# Designing a minibinder against the UPF0102 protein alr1796

The target is the UPF0102 protein alr1796, from Cyanophyceae: MSHLNIANLGEDFVAQWLQSTGWIILHRQFSCRWGEIDIIAQHTRNNQESILAFVEVKTRSPGNWDDGGRGAITLKKQAKIERTAKIFLAKYPDKAEYICRFDVAIVAYQGISQQDHAAIGEYKFQLQEYIPAAFDCLIY

The starting design is a 65-residue minibinder: SRRRRLLRRLRRRRRSEIFRGVARYVREQARRNGLTQDEILEKIDRELTAAIAALNAIFRELEAQ

This is the structural model for those sequences.
């Protein structure tokens, strides 16, 4: 029986939501020694320049609504994301011509009881908030 | 302003060129000098930070004109 990480399921949910709203997912869980970026996605609208979004997904458990984590990312975490984004852009330099943005997605989950018939518990996810341009990158 | 929008587009194009140039330069140095993967990443990070800061300073001057 495979073990699914709830954070990974939350990221899957956000990736599907982004796709449903017109984004193309370029990478999932892009990492280097300094950090990781949960989702890297691009969006191109007619007659407009492409946007490249580096997305952090925050998955909230039931009852964890008062953490003050309503999109706030510590400066230390912002620096790690920025350094990781630099490595991504060094690998794919053409993407540095896009409008680069750092976004935060907040998802909430709740358990759906599956105690009947040997069913494995599953979760229902809701996008609580999507924050475009949640922080600026001082280097860009 | 139309000028400011054009300058921002030009800066992004220059930024793309910087990323491409730094990545190529660092990889060539890594081949010649036998750098580890960590040393390559550190050099990429430092060179990009310096080059982008210089680019941003230039474009701040241009936007002030």
């Amino acid at each position: 029986m495979s073990h699914l990480n709830i954070a990974n399921l939350g990221e899957d949910f956000v990736a599907q939501w982004l796709q449903s709203t017109g984004w193309i997912i370029l990478h999932r869980q892009f990492s280097c020694r300094w950090g990781e970026i949960d989702i890297i996605a691009q969006h191109t609208r007619n007659n407009q320049e492409s946007i490249l979004a580096f997305v952090e997904v925050k998955t909230r458990s039931p009852g964890n609504w008062d953490d003050g984590g309503r999109g706030a990312i510590t400066l230390k975490k912002q620096a790690k994301i920025e350094r990781t984004a630099k490595i991504f852009l060094a690998k794919y330099p053409d993407k540095a011509e896009y409008i680069c943005r750092f976004d935060v997605a907040i998802v909430a989950y709740q358990g759906i009881s599956q105690q009947d018939h040997a069913a494995i518990g599953e979760y229902k996810f809701q996008l609580q908030e999507y924050i475009p341009a949640a922080f600026d990158c001082l280097i860009y | 302003s139309r000028r400011r929008r054009l300058l921002r587009r030009l800066r992004r194009r220059r930024r793309s060129e910087i990323f491409r140039g730094v990545a190529r330069y660092v990889r060539e140095q890594a081949r010649r000098n036998g750098l580890t993967q960590d040393e390559i990443l550190e050099k990429i990070d430092r060179e990009l930070t310096a080059a982008i800061a210089a680019l941003n300073a230039i474009f701040r001057e241009l936007e002030a004109q």

The site centres on a largely helical stretch of the target from Arg83 to Glu97, flanked by loops bearing Arg33, Trp34, Glu49 and Ile139. The binder's first helix lies along the target's Ala90, Pro93 and Glu97, while its second meets Trp34, Arg83, Lys86 and Ile87.

None of these binders was made or tested; all structures and binding effects are predictions. Each variant carries one edit and is compared with the template, the best design so far.

## The face from Arg83 to Ala96

What happens with lysine in place of the binder's Phe19? Predicted binding is greatly reduced. The phenylalanine rests against the target's Lys86, Leu89, Ala90, Pro93 and Ala96, a mostly nonpolar patch. With lysine, the binder has no reliable placement on the target. A flexible, charged chain is probably a poor substitute for a flat ring here, especially beside another lysine.

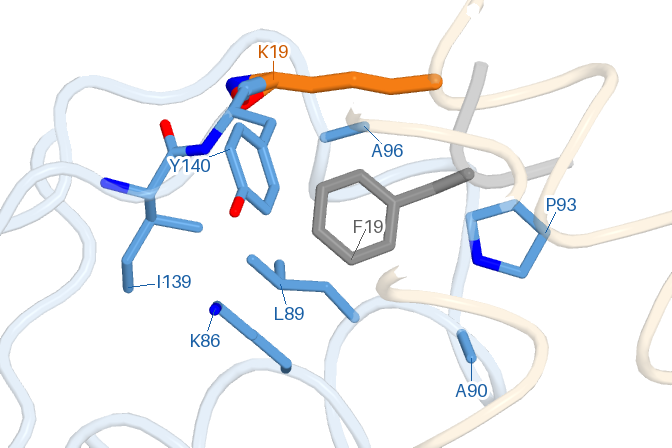
Lysine in place of Phe19 near the target's Lys86, Leu89, Ala90, Pro93 and Ala96, with the old side chain gray, the new one orange and target residues blue. These views use one predicted model apiece and draw its polar contacts as dashes; a bond that most other predictions lack is treated as absent in the text.

How does tryptophan fare in place of Leu48, on the binder's second helix? It scores far below the template. Leucine lies against the target's Lys86, whose long hydrocarbon stem can serve as a packing surface. The variant yields no dependable complex, so its contacts are unknown, but the double ring may be too large for the space.

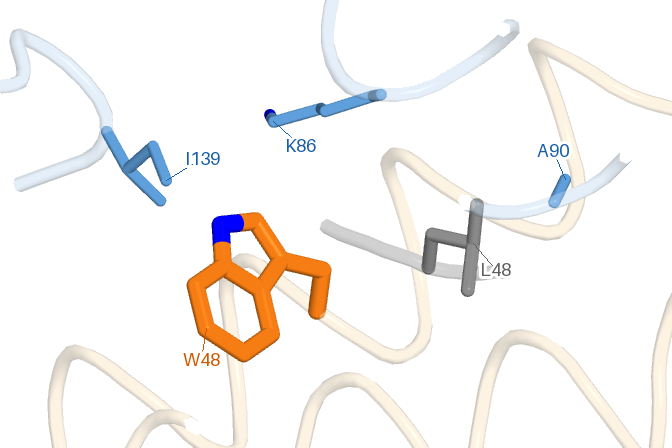
Tryptophan in place of Leu48, with the target's Lys86, Ala90 and Ile139.

What about phenylalanine in place of Asp45, on the same helix? Predicted binding is essentially unchanged. The aspartate touches the target's Trp34 and forms salt bridges, pairings of opposite charges, with Arg83 and Lys86. The ring gives up those bridges but packs against the same residues and Ile87, which may compensate.

Other contacts shift too: the binder's Asp38 leaves the target's Arg33 for Lys91, Leu41 rather than Ala23 meets the target's Ala90, and Arg13 loses its bridge to the target's Glu97. The template keeps aspartate.

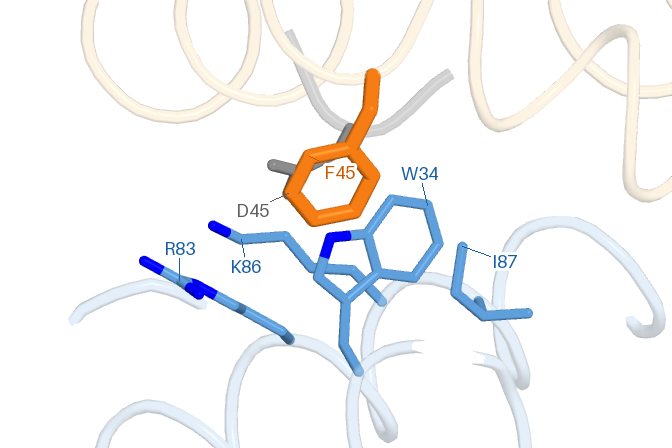
Phenylalanine in place of Asp45, with the target's Trp34, Arg83, Lys86 and Ile87.

Back on the first helix, what does tryptophan do in place of Arg20? The modelled interface deteriorates sharply. Arginine lays its stem on the target's Pro93 and pairs its charged tip with Asp94. Tryptophan cannot supply that charge and is much more rigid. Either difference could explain why the binder's position becomes uncertain.

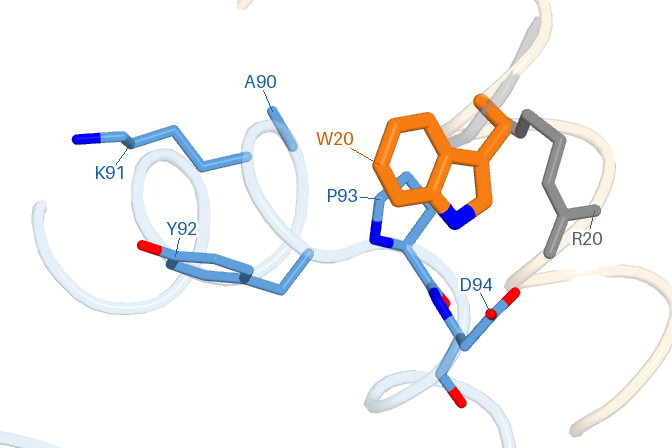
Tryptophan in place of Arg20, laid onto the template's pose beside the target's Pro93 and Asp94.

## Outer positions and the patch by Trp34

Does arginine in place of Ala54, on the binder's second helix, make a difference? The variant scores about level with the template. Neither side chain keeps a contact with the target, so the added length and charge apparently have nothing to act on. Alanine stays.

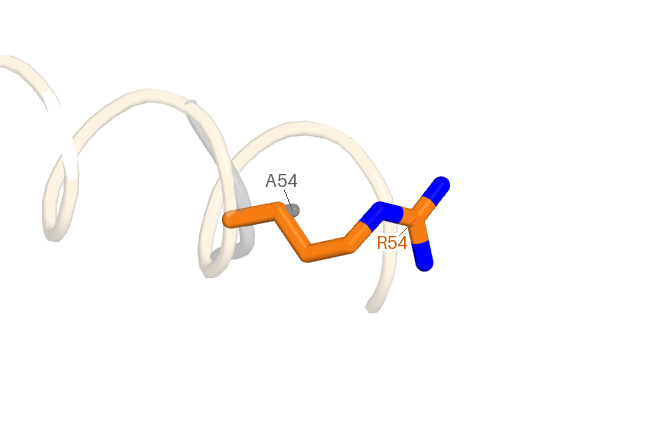
Arginine in place of Ala54, with no target residue close enough to draw.

And glutamate in place of Arg27, on the first helix? Predicted binding is improved, and this variant becomes the template. Neither residue touches the target consistently, and the only addition is packing between the binder's Arg15 and the target's Ile139. The contacts do not readily explain the gain. One possibility is that a negative charge eases repulsion within this arginine-rich helix.

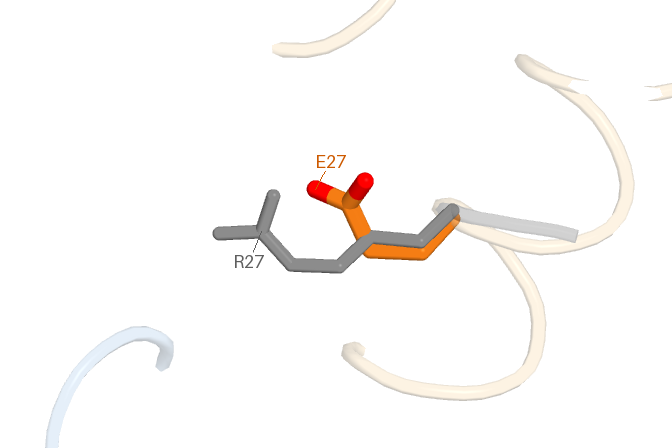
Glutamate in place of Arg27, with no target residue within drawing range.

With Glu27 carried forward, what follows from isoleucine in place of Asp45? The variant scores far below the template. Isoleucine touches only the target's Ile87, abandoning Trp34 and the bridges to Arg83 and Lys86. The binder's Ala23, Leu41 and Ile44 also lose packing, although its Arg20 gains a bridge to the target's Glu97.

Since phenylalanine was tolerated here, lost charge alone is an unlikely explanation. The shorter, branched isoleucine seems to give up the bridges without covering the surface that the ring could reach.

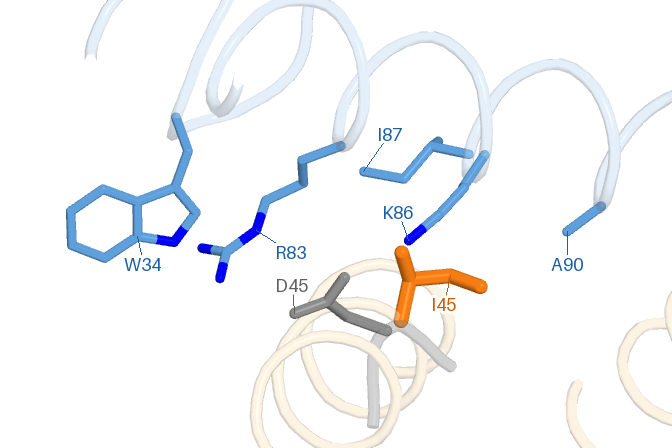
Isoleucine in place of Asp45, with the target's Trp34, Arg83, Lys86 and Ile87.

What comes of phenylalanine in place of Arg11, on the binder's first helix? Predicted binding stays about the same. Arginine only grazes the target's Tyr140, whereas the ring packs against it. Meanwhile, the binder's Arg15 loses touch with Ile139 and Tyr140, and its Ala23 with Ala90. The edit appears to trade contacts, and it is not kept.

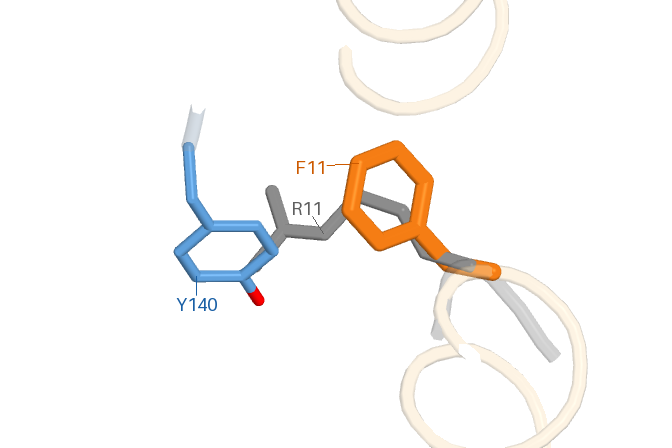
Phenylalanine in place of Arg11, beside the target's Tyr140.

How does the second helix respond to glutamate in place of Leu41? The modelled interface improves, and the edit joins Glu27 in the template. Leucine packs against the target's Arg33, Trp34 and Ile87. Glutamate preserves that packing, reaches Cys32 and forms a hydrogen bond with the backbone of Arg33.

Nearby, the binder's Ile44 gains contact with the target's Ala90, and Asp45 with the side of Arg83, while Asp38 loses a salt bridge to Arg33. Glutamate probably suits this loop because its stem can pack while its tip accepts a hydrogen bond, which leucine cannot do.

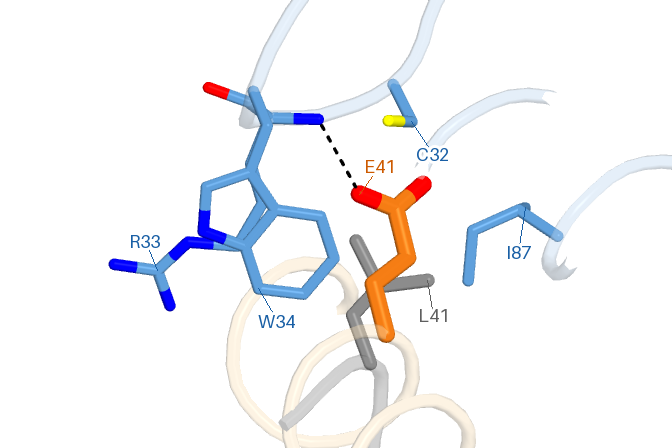
Glutamate in place of Leu41, with the target's Cys32, Arg33, Trp34 and Ile87.

## The nonpolar patch and the target's tail

What is the effect of tyrosine in place of the binder's Phe19? Predicted binding is effectively unchanged. Tyrosine covers the same Lys86, Leu89, Ala90, Pro93 and Ala96 on the target. The shared ring seems to do the work, with the extra hydroxyl finding no partner, and phenylalanine remains.

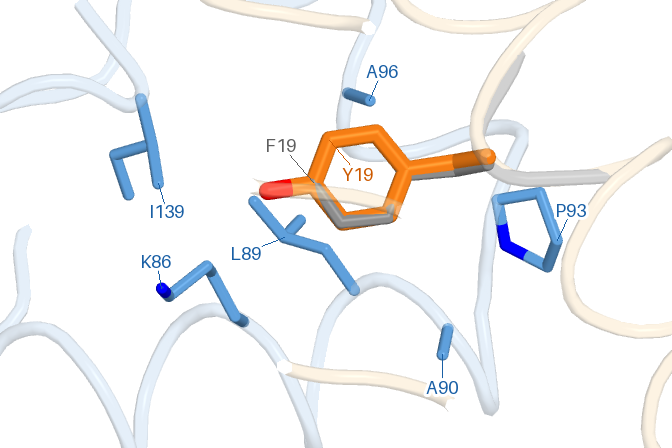
Tyrosine in place of Phe19, with the target's Lys86, Leu89, Ala90, Pro93 and Ala96.

What about tyrosine in place of the binder's Arg11? It scores on a par with the template and is not adopted. Like phenylalanine, it turns a glancing touch on the target's Tyr140 into packing. That residue ends the chain and may be too mobile for the contact to count for much.

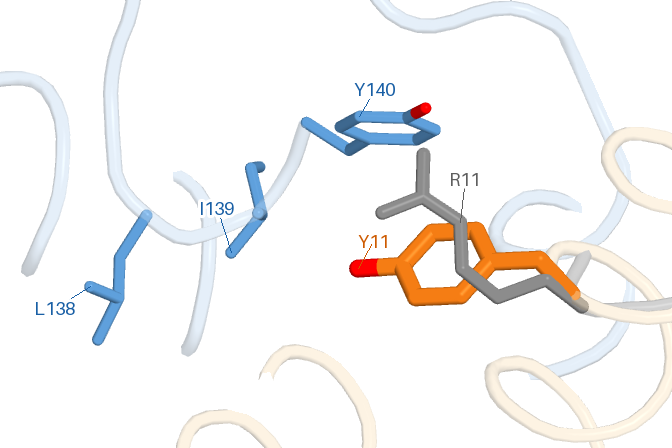
Tyrosine in place of Arg11, near the target's Leu138, Ile139 and Tyr140.

How does tryptophan do in place of the binder's Phe19? Predicted binding falls steeply. It still meets the target's Lys86, Leu89, Pro93 and Ala96, but no longer Ala90. On the second helix, Leu48 comes away from the target's Lys86, and Asn56 loses its hydrogen bond to the backbone of Leu138. The larger ring system plausibly disturbs the seating of both helices, suggesting that size matters here as well as aromatic character.

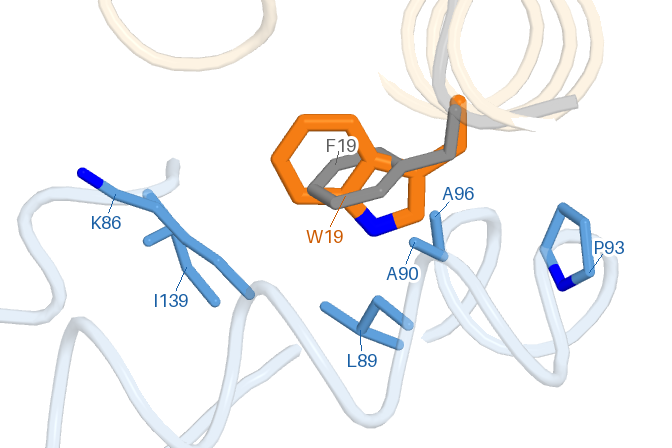
Tryptophan in place of Phe19, with the target's Lys86, Leu89, Ala90, Pro93 and Ala96.

## The acidic residues Glu49, Asp94 and Glu97

What happens with valine in place of Arg13, on the binder's first helix? The modelled interface is about as good as before. Arginine packs against the target's Glu97 and forms a salt bridge with it, while valine scarcely reaches it. The bridge evidently contributes little, perhaps because water competes for exposed charges. The template retains arginine.

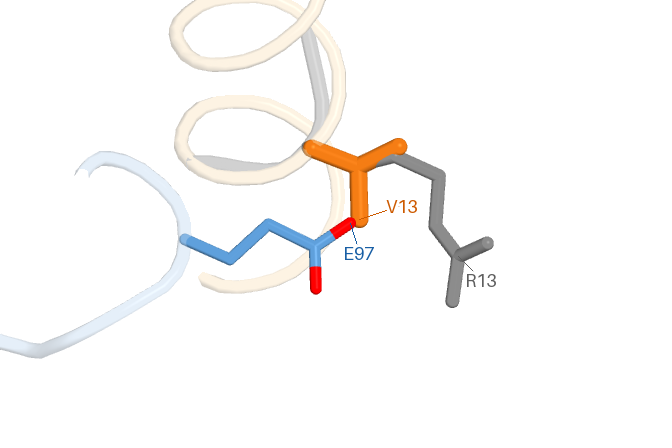
Valine in place of Arg13, beside the target's Glu97.

One position earlier, what does valine do in place of Arg12? Predicted binding is reduced. This arginine bridges to the target's Glu49, donates a hydrogen bond to the backbone of Glu97, and packs against Glu97 and Ile99. Valine retains only the packing on Glu97, and the binder's Asp45 also loses packing on the target's Arg83. Valine probably lacks both the reach and the polar tip that this position uses.

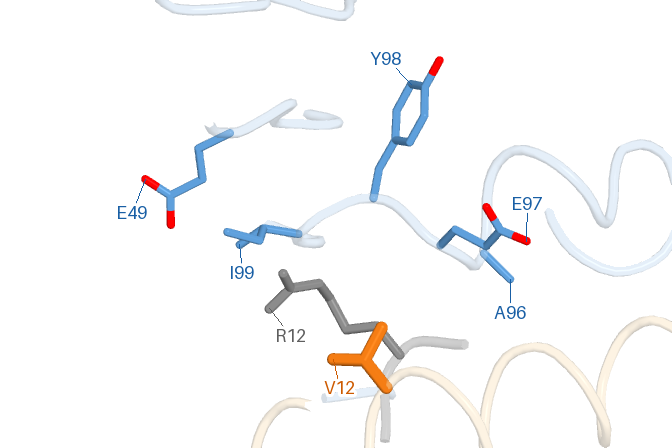
Valine in place of Arg12, with the target's Glu49, Glu97 and Ile99.

And glutamine in place of the same Arg12? It scores below the template. Though polar and longer than valine, it merely brushes the target's Glu49, Ala96, Glu97, Tyr98, Ile99 and Tyr140. The binder's Arg8 picks up a bridge to Glu49, apparently without making up the loss. Both variants point to arginine's combination of length, charge and hydrogen bonding.

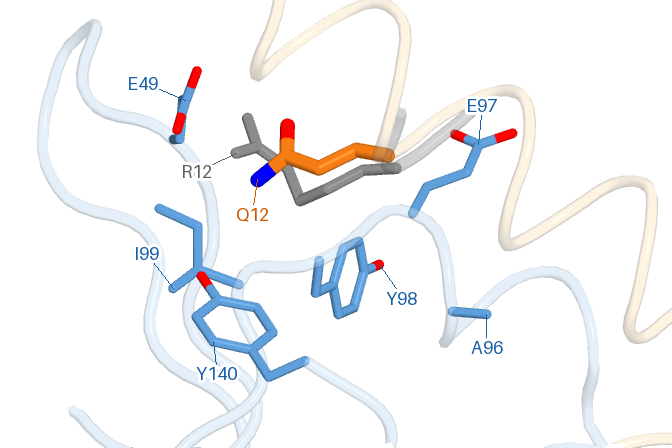
Glutamine in place of Arg12, with the target's Glu49, Ala96, Glu97, Tyr98, Ile99 and Tyr140.

What results from tyrosine in place of the binder's Arg20? The modelled interface deteriorates severely. Arginine's hold on the target's Pro93 and Asp94 gives way to a complex too uncertain to interpret, as with tryptophan. Both replacements are uncharged and aromatic, so they cannot separate the cost of losing the bridge from that of fitting a ring.

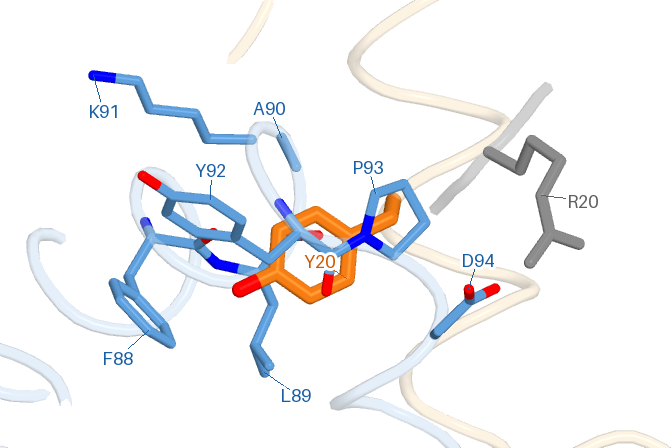
Tyrosine in place of Arg20, laid onto the template's pose near the target's Pro93 and Asp94.

## What this target wants from a binder

The best design has glutamate in place of both Arg27 and Leu41. It scores above the starting design, and its interface is predicted with confidence.

Its sequence is: SRRRRLLRRLRRRRRSEIFRGVARYVEEQARRNGLTQDEIEEKIDRELTAAIAALNAIFRELEAQ

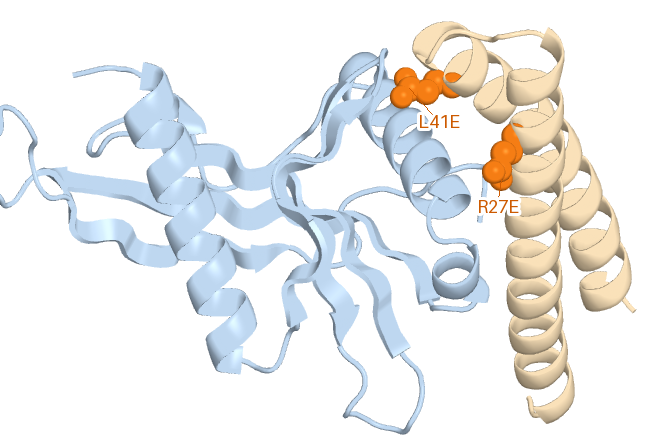
The whole final complex, with the target pale blue, the binder pale orange and the changed side chains, Glu27 and Glu41, as orange spheres.

On the binder's first helix, the predictions favor phenylalanine or tyrosine at position 19, over the target's patch from Lys86 to Ala96, and disfavor lysine and tryptophan. They favor arginine at 12, reaching Glu49 and the backbone of Glu97, over valine or glutamine. At 20, beside Pro93 and Asp94, they favor arginine over aromatic rings.

On the second helix, they favor glutamate at 41, combining packing with a hydrogen bond to the backbone of the target's Arg33. Position 45 appears to need a side chain that engages Trp34, Arg83 and Lys86, as aspartate and phenylalanine do and isoleucine does not. At 48, against Lys86, leucine is preferred to bulky tryptophan.

Binder positions 11, 13 and 54 tolerate the replacements tried, and glutamate is favored at 27 despite making no steady contact. Overall, the predictions favor side chains sized to their patch, with polar tips that reach the target's backbone or an opposite charge, and argue against added bulk where the helices already sit close.